The target is a DUF4219 domain-containing protein from Sesamum: MSSLAKQISVPIFSGQNYDYWAIKMKTYFQSHKLWEIVEEGVTLPEDSSTSSSAEKGKLENKKAKDSEALYYIQTAVADHIFSRISVATSAKEAWNILQKEYQGSAKVRIIKLQTLRSDFEK

The starting binder is a nanobody: QLQLVESGGGLVQAGGSMRLSCAASGTDNPDPNGWHRQAPGKQRELVARIIGGAAYYDDSVKGRFTISRDNTKNTVYLQMNSLKVEDTAVYYCAARVLIRSGGWLIIYYYWGQGTQVTVSS

Predicted complex (target, then binder):
Amino acid sequence: MSSLAKQISVPIFSGQNYDYWAIKMKTYFQSHKLWEIVEEGVTLPEDSSTSSSAEKGKLENKKAKDSEALYYIQTAVADHIFSRISVATSAKEAWNILQKEYQGSAKVRIIKLQTLRSDFEK
Amino acid sequence: QLQLVESGGGLVQAGGSMRLSCAASGTDNPDPNGWHRQAPGKQRELVARIIGGAAYYDDSVKGRFTISRDNTKNTVYLQMNSLKVEDTAVYYCAARVLIRSGGWLIIYYYWGQGTQVTVSS
């Protein structure tokens, strides 16, 4: 027996409307305390043999958050997008691939349209 | 729809051990993945979570509790050692189901009914 606690929906990214998808995914990650690991990643200590039990536990928890976030990014993209990020081994890496490949084209297109509109009005 | 069966709770003396189980069925690809607990007068809090083989633990249970999963049985376990009176609570299995449909990823989160764990001094 079980009870439904909540339901969340995010759009699946298929190559269009990156900014919309990224906002929804970032909002999801923020609400689940996963955004920091996506943005900053996991920093490994230089020598794990000198780490305390508490430091090792914190690193393991960060690795767990990273695995969770990476899974959600992989699941929230269409199959042809997944092939672009399948090489990523961290949430930060997967996120950066998508951001680098898809975010800039919308901004460049908007700036060029605004420039052309300004020239026309003169 | 999703069925969660929690077992293993009960009464135990401080310093003792107990193993909780949560078996999921009734949907394709259920993902039981965690344990939360709620002590009287307190809010429900995360105890442990395991996703993709990586485990997360609350600071209050690190080194004493171990979460594990048997994917062939769709079952998540919580091994609780060195139990303290402060661990007394109702323990809830947490599970989810992910559905890709109509251009959306839909994520359903579920609680089990809970199992009482009482640690006596």
């Amino acid at each position: 027996m079980s009870s439904l606690a909540k339901q969340i929906s995010v759009p699946i990214f298929s190559g269009q409307n990156y900014d919309y998808w990224a906002i929804k995914m970032k909002t999801y990650f923020q609400s689940h305390k996963l955004w920091e690991i996506v943005e900053e990643g996991v920093t490994l200590p230089e020598d794990s043999s000198t780490s305390s039990s508490a430091e090792k536990g914190k690193l393991e928890n960060k690795k767990a958050k990273d695995s969770e976030a990476l899974y959600y990014i992989q699941t929230a993209v269409a199959d042809h997008i997944f092939s672009r990020i399948s090489v990523a081994t961290s949430a930060k890496e997967a996120w950066n691939i998508l951001q680098k490949e898809y975010q800039g084209s919308a901004k460049v297109r908007i700036i060029k349209l605004q420039t052309l509109r300004s020239d026309f009005e003169k | 729809q999703l069925q969660l069966v929690e077992s293993g709770g009960g009464l135990v003396q401080a310093g003792g051990s107990m193993r909780l189980s949560c078996a999921a069925s009734g949907t394709d690809n259920p993902d039981p993945n965690g344990w939360h607990r709620q002590a009287p007068g307190k809010q429900r809090e995360l105890v442990a979570r395991i996703i993709g083989g990586a485990a997360y633990y609350d600071d209050s249970v690190k080194g004493r509790f171990t979460i594990s999963r048997d994917n062939t049985k769709n079952t998540v376990y919580l091994q609780m050692n060195s139990l303290k009176v402060e661990d007394t609570a109702v323990y809830y299995c947490a599970a989810r189901v992910l559905i890709r449909s109509g251009g959306w990823l839909i994520i359903y989160y579920y609680w089990g009914q809970g199992t009482q764990v009482t640690v006596s001094s």

The site has two parts: the target's N-terminal strand, which pairs with the binder's CDR3, and a helical surface around target E68, Y71 and Y72, met by CDR2 and CDR3. Numbering is sequential along each chain, without an antibody scheme. Every structure and every effect on binding here comes from calculation, not experiment. Each design is compared with the baseline, the best design so far.

## Y57S and I107F

What happens with Y57S in CDR2 and I107F in CDR3? Computed binding stays about level, and neither is kept. Serine preserves the backbone hydrogen bond to target N61. Phenylalanine retains the packing on target Y28 and Y72 and adds I8, without a net benefit for the pair.

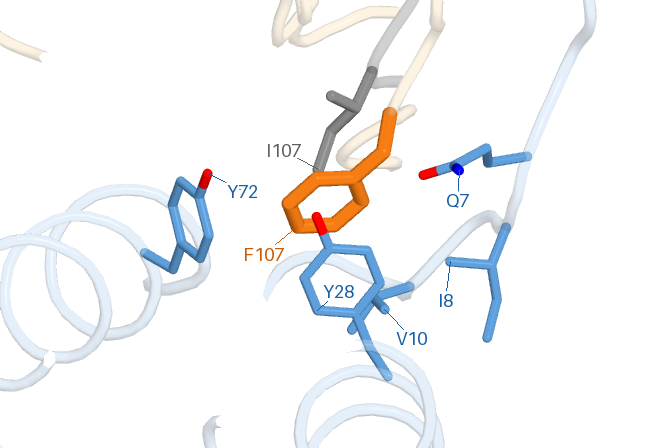
I107F near target I8, Y28 and Y72, with the old side chain gray, the new one orange and target residues blue. Throughout, dashed lines are the polar contacts of just the one model drawn; the discussion ignores those that don't recur across predictions.

## Y108T

Can CDR3 spare a ring, as in Y108T? Predicted binding is about the same, so the baseline stands. Tyrosine lies against target L4 and Q7; threonine gives up L4 but hydrogen-bonds to Q7, perhaps an even trade.

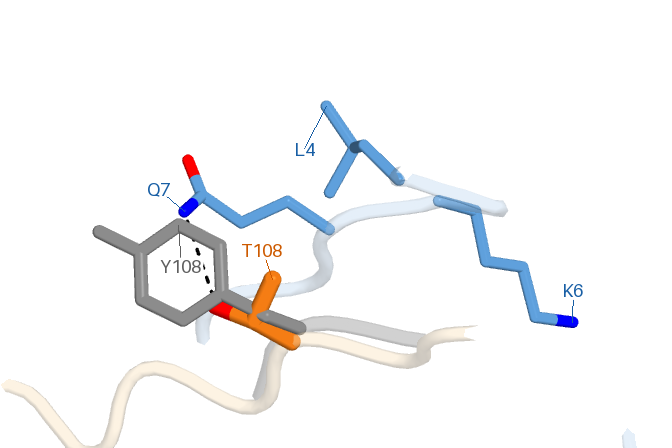
Y108T beside target L4, K6 and Q7.

## I51K and Y56V

How does CDR2 take I51K with Y56V? The design is predicted to bind far worse. Isoleucine rests on target E68, and tyrosine on target N61 and K65. The variant cannot be placed reliably, so its contacts offer no explanation.

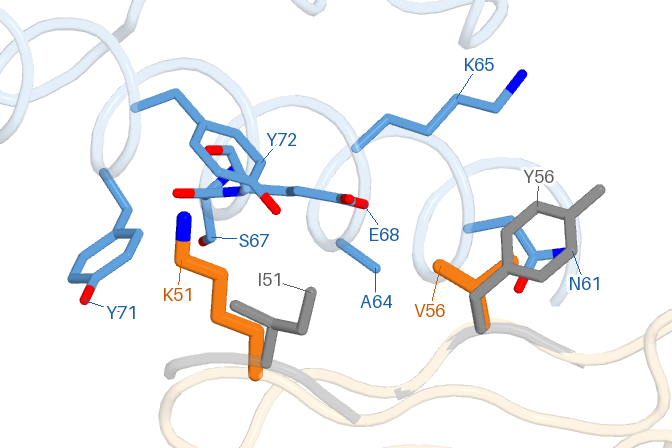
I51K and Y56V laid onto the baseline pose, near target N61, K65 and E68.

## R96I and Y108F

What if R96I and Y108F make CDR3 less polar? Computed binding goes up, and this becomes the baseline. Isoleucine loses arginine's hydrogen bond to target Y72 and only grazes that residue, while phenylalanine still covers target L4 and Q7. Shedding polar groups may lower the cost of displacing water, but the contacts do not explain the gain.

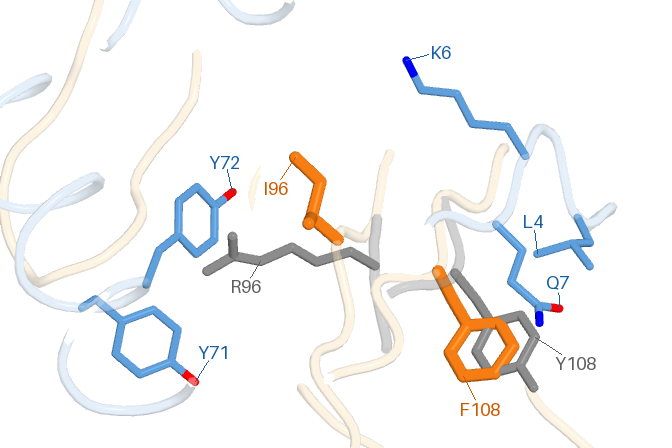
R96I and Y108F with target L4, Q7, Y71 and Y72.

## Y57L and L105Y

Now what of Y57L in CDR2 with L105Y in CDR3? The calculation strongly disfavors the pair and finds no dependable pose. In the baseline, binder Y57 bonds to target N61 through its backbone, and binder L105 sits among target V10, T75 and A76. Tyrosine may be too bulky for that niche, though neither mutation is tested alone.

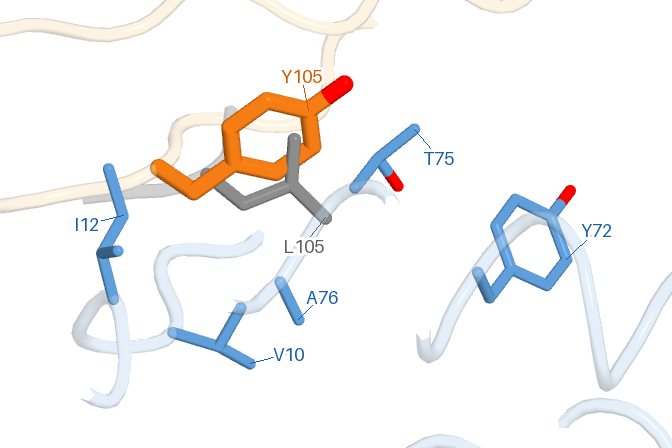
L105Y among target V10, T75 and A76.

## Y110Q

Does Y110Q, at the end of CDR3, matter? It is predicted to weaken binding greatly. Tyrosine leans on target L4, which glutamine hardly reaches, and other losses include the backbone hydrogen bond between binder W111 and target S3. The ring probably helps hold the target's N-terminus in place.

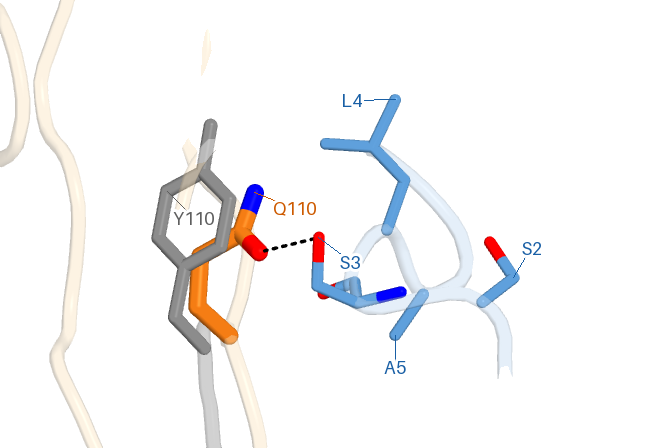
Y110Q beside target S3, L4 and A5.

## A54I, L98K and R100Y

What follows from A54I in CDR2 plus L98K and R100Y in CDR3? Computed binding drops sharply. Binder residue 54 shifts from target A64 to F82, and lysine loses leucine's packing on target Y71 and Y72. Tyrosine still touches target I12 but forfeits arginine's salt bridge to D79 and hydrogen bond to the V77 backbone. Any of these could contribute.

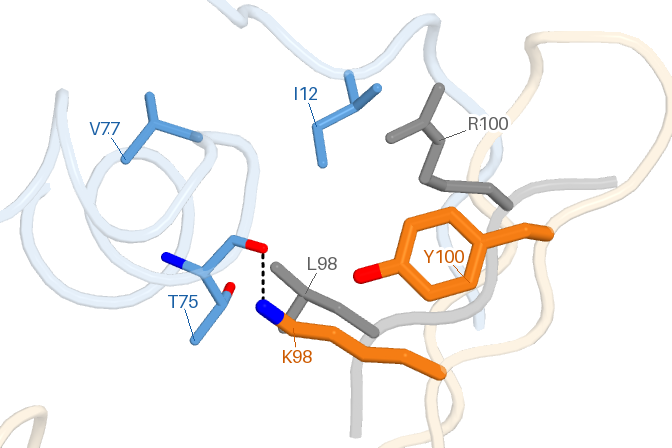
R100Y and L98K near target I12, T75 and V77, with the old binder laid onto the new pose.

## Y56H and L98N

How do Y56H in CDR2 and L98N in CDR3 fare? They underperform badly in silico. Histidine keeps target N61 and K65, adding A64 and a hydrogen bond to E68. Asparagine exchanges leucine's packing on target Y71, Y72 and T75 for a hydrogen bond to Y71. The lost nonpolar contact plausibly outweighs the new bonds.

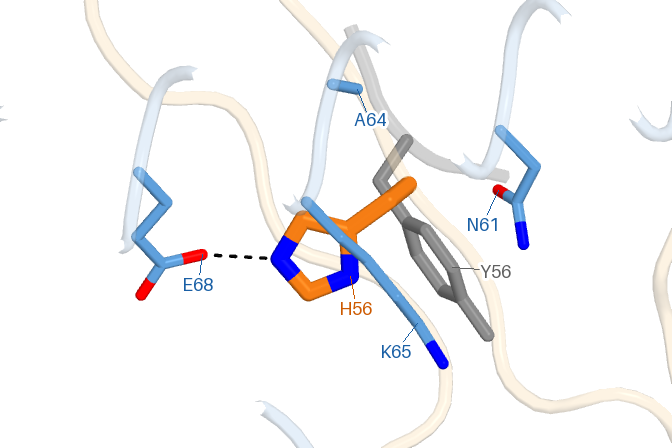
Y56H with target N61, A64, K65 and E68.

## R49K, L98D and Y110N

And R49K in CDR2 with L98D and Y110N in CDR3? This design is predicted to bind much worse. Lysine preserves the salt bridge to target E68. Aspartate holds target Y71 but loses Y72 and T75, and asparagine merely brushes target S3 and L4. The CDR3 mutations are the likelier culprits, since both replace packing surface with small polar groups.

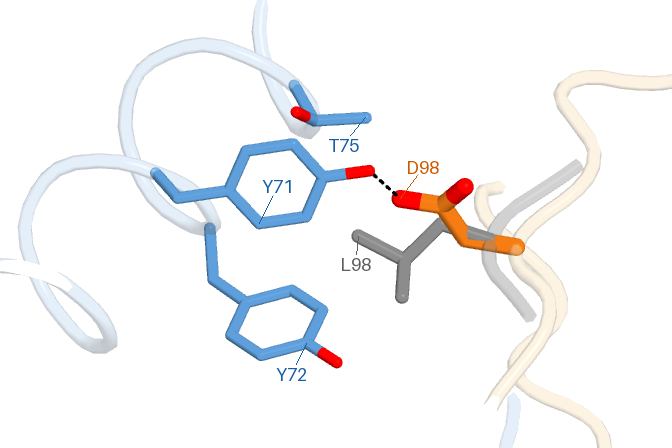
L98D facing target Y71, Y72 and T75.

## Y56W, R100W and G103W

What do large rings bring, with Y56W in CDR2 and R100W and G103W in CDR3? Computed binding falls steeply. Binder W56 spreads onto target K33, L34 and A64, and binder W103 keeps glycine's backbone bond to target I12. Binder W100, however, loses the links to target V77 and D79, and binder L105 loses its packing on target V10. The added surface apparently cannot compensate.

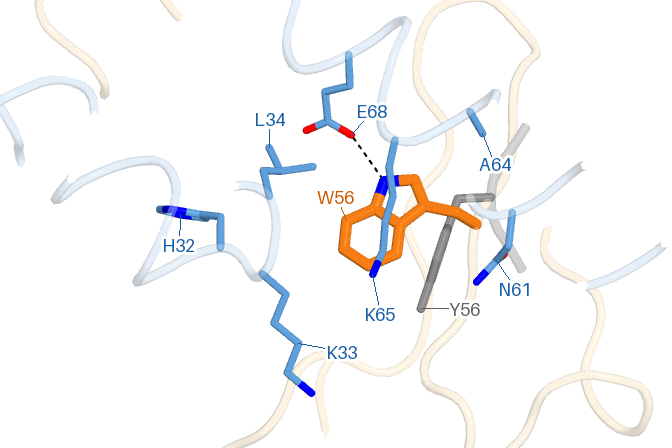
Y56W among target K33, L34, N61, K65 and E68.

## G52Q, I106L and I107M

Do G52Q in CDR2 and I106L and I107M in CDR3 shift the balance? The design roughly ties in silico and is set aside. Glutamine settles against target Y71, which glycine only skims, and methionine adds packing on target I8 and V10. Leucine lets go of target Q7, so gains and losses may cancel.

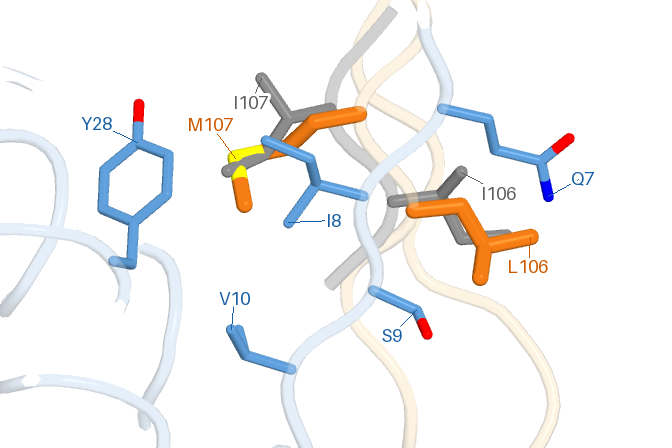
I106L and I107M along target Q7, I8, V10 and Y28.

## I107F

What does I107F do alone on this baseline? It is predicted to strengthen binding and is carried forward. Here isoleucine packs only against target Y28, whereas the ring also reaches I8, V10 and Y72, apparently filling the hydrophobic space between strand and helices. Its earlier neutral showing comes with Y57S and without R96I and Y108F, so context may matter.

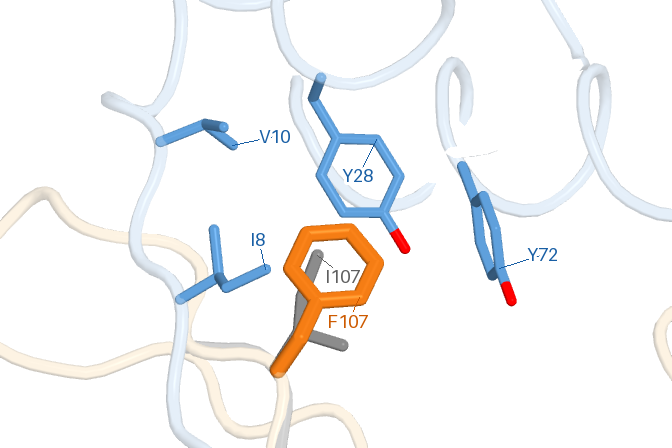
I107F among target I8, V10, Y28 and Y72.

## Y57Q, L98Q and Y109M

Where do Y57Q in CDR2 and L98Q and Y109M in CDR3 lead? The calculation heavily disfavors them. The backbone bond to target N61 survives, but binder Q98 loses target Y71 and T75. Methionine gives up tyrosine's packing on target K6 and I8 and its hydrogen bonds to K6, Y28 and H32. Both CDR3 losses are plausible causes.

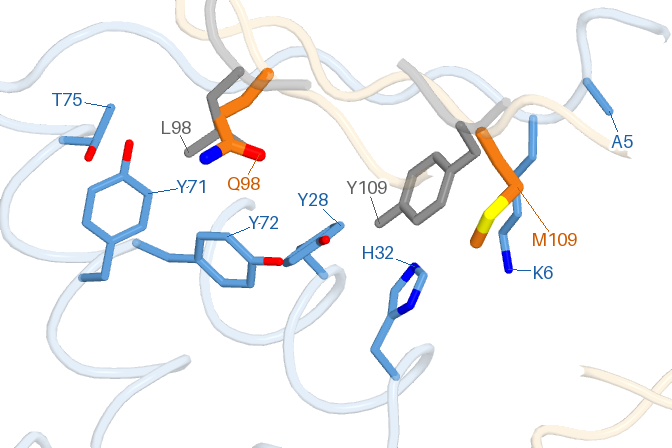
Y109M and L98Q with target K6, Y28, H32 and Y72.

## D28S, P32V and Y56R

What about D28S and P32V in CDR1 with Y56R in CDR2? The design outperforms the baseline in silico and replaces it. Binder residue 28 has no steady contact either way, but valine newly meets target Y72, and neighboring binder D31 engages target Y71. Arginine keeps target N61 and K65, adding A64 and a salt bridge to E68. These gains seem to outweigh its closeness to the positive K65, though no mutation can be credited alone.

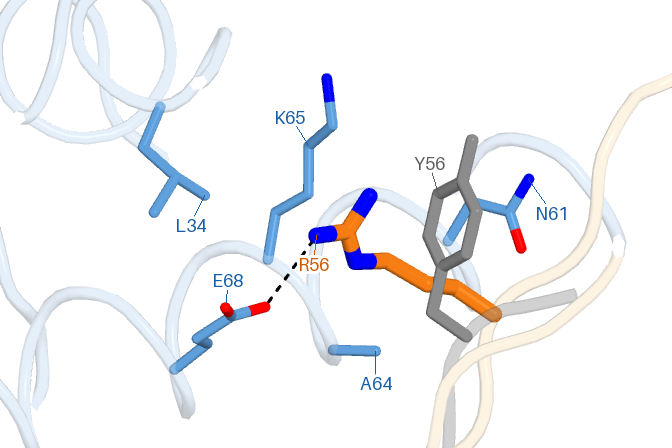
Y56R with target N61, A64, K65 and E68.

## R49K

Can lysine stand in for arginine in CDR2, with R49K alone? Computed binding hardly moves, and arginine stays. Both pack against target E68 and form a salt bridge with it, suggesting that either positive group serves.

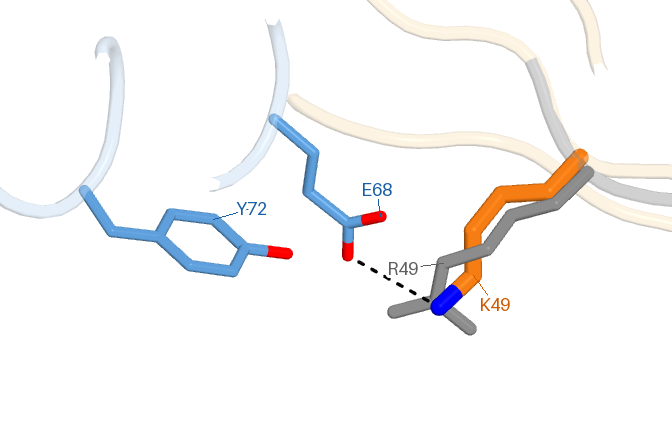
R49K near target E68 and Y72.

## Y57G

What if Y57G removes a CDR2 side chain entirely? Predicted binding is essentially unchanged, and the baseline holds. The hydrogen bond to target N61 uses the binder's backbone, which glycine still supplies.

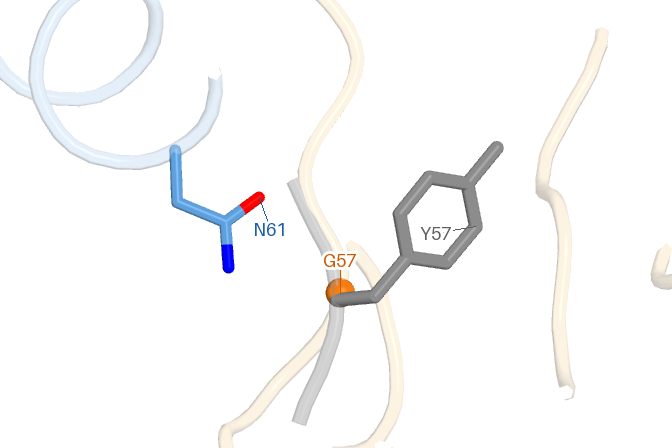
Y57G beside target N61.

## Y57S

Does Y57S by itself behave differently? It too is neutral in the calculation and is not kept. The bond to target N61 persists, while binder K62 and I106 lose touch with target G57 and Q7, respectively, at no evident cost.

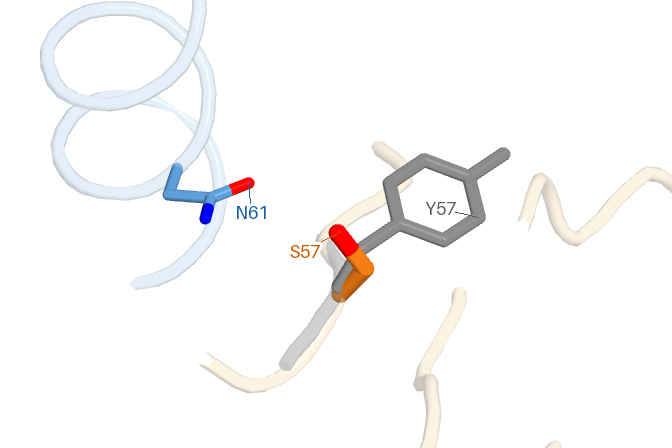
Y57S beside target N61.

## The resulting nanobody

The best design carries D28S, P32V, Y56R, R96I, I107F and Y108F, has a confidently modelled interface, and is predicted to bind far better than the start: QLQLVESGGGLVQAGGSMRLSCAASGTSNPDVNGWHRQAPGKQRELVARIIGGAARYDDSVKGRFTISRDNTKNTVYLQMNSLKVEDTAVYYCAAIVLIRSGGWLIFFYYWGQGTQVTVSS

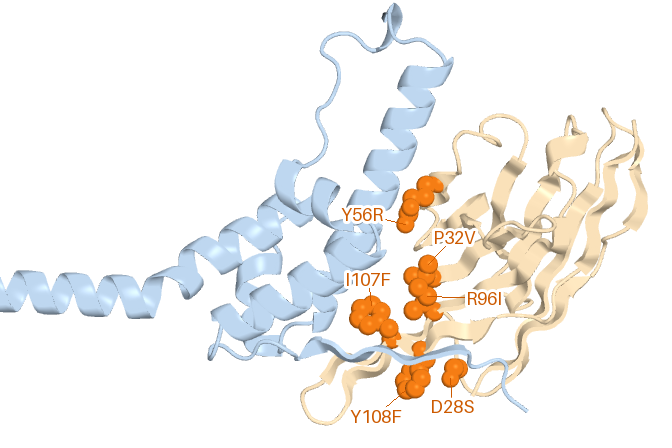
The final complex, with the target pale blue, the binder pale orange and side chains that differ from the start as orange spheres.

The predictions favor a CDR3 that pairs backbone to backbone with the target's N-terminal strand and lays hydrophobic side chains beside it. Single mutations support binder F107, between target I8, V10, Y28 and Y72, and binder Y110, against target L4. Combined mutations suggest keeping binder L98 and L105 for packing, Y109 for its ring and hydroxyl, and R100 opposite target D79.

On the helical surface, the predictions favor positive side chains at binder 49 and 56 near target E68, and nonpolar ones at binder 32 and 96 near target Y72, though the gains at 32, 56 and 96 all come in combinations. Binder positions 57 and 108 tolerate small residues. The calculations argue against small polar replacements at binder 110 and, less directly, against polar or charged residues at 98, rings at 100 and extra bulk at 105.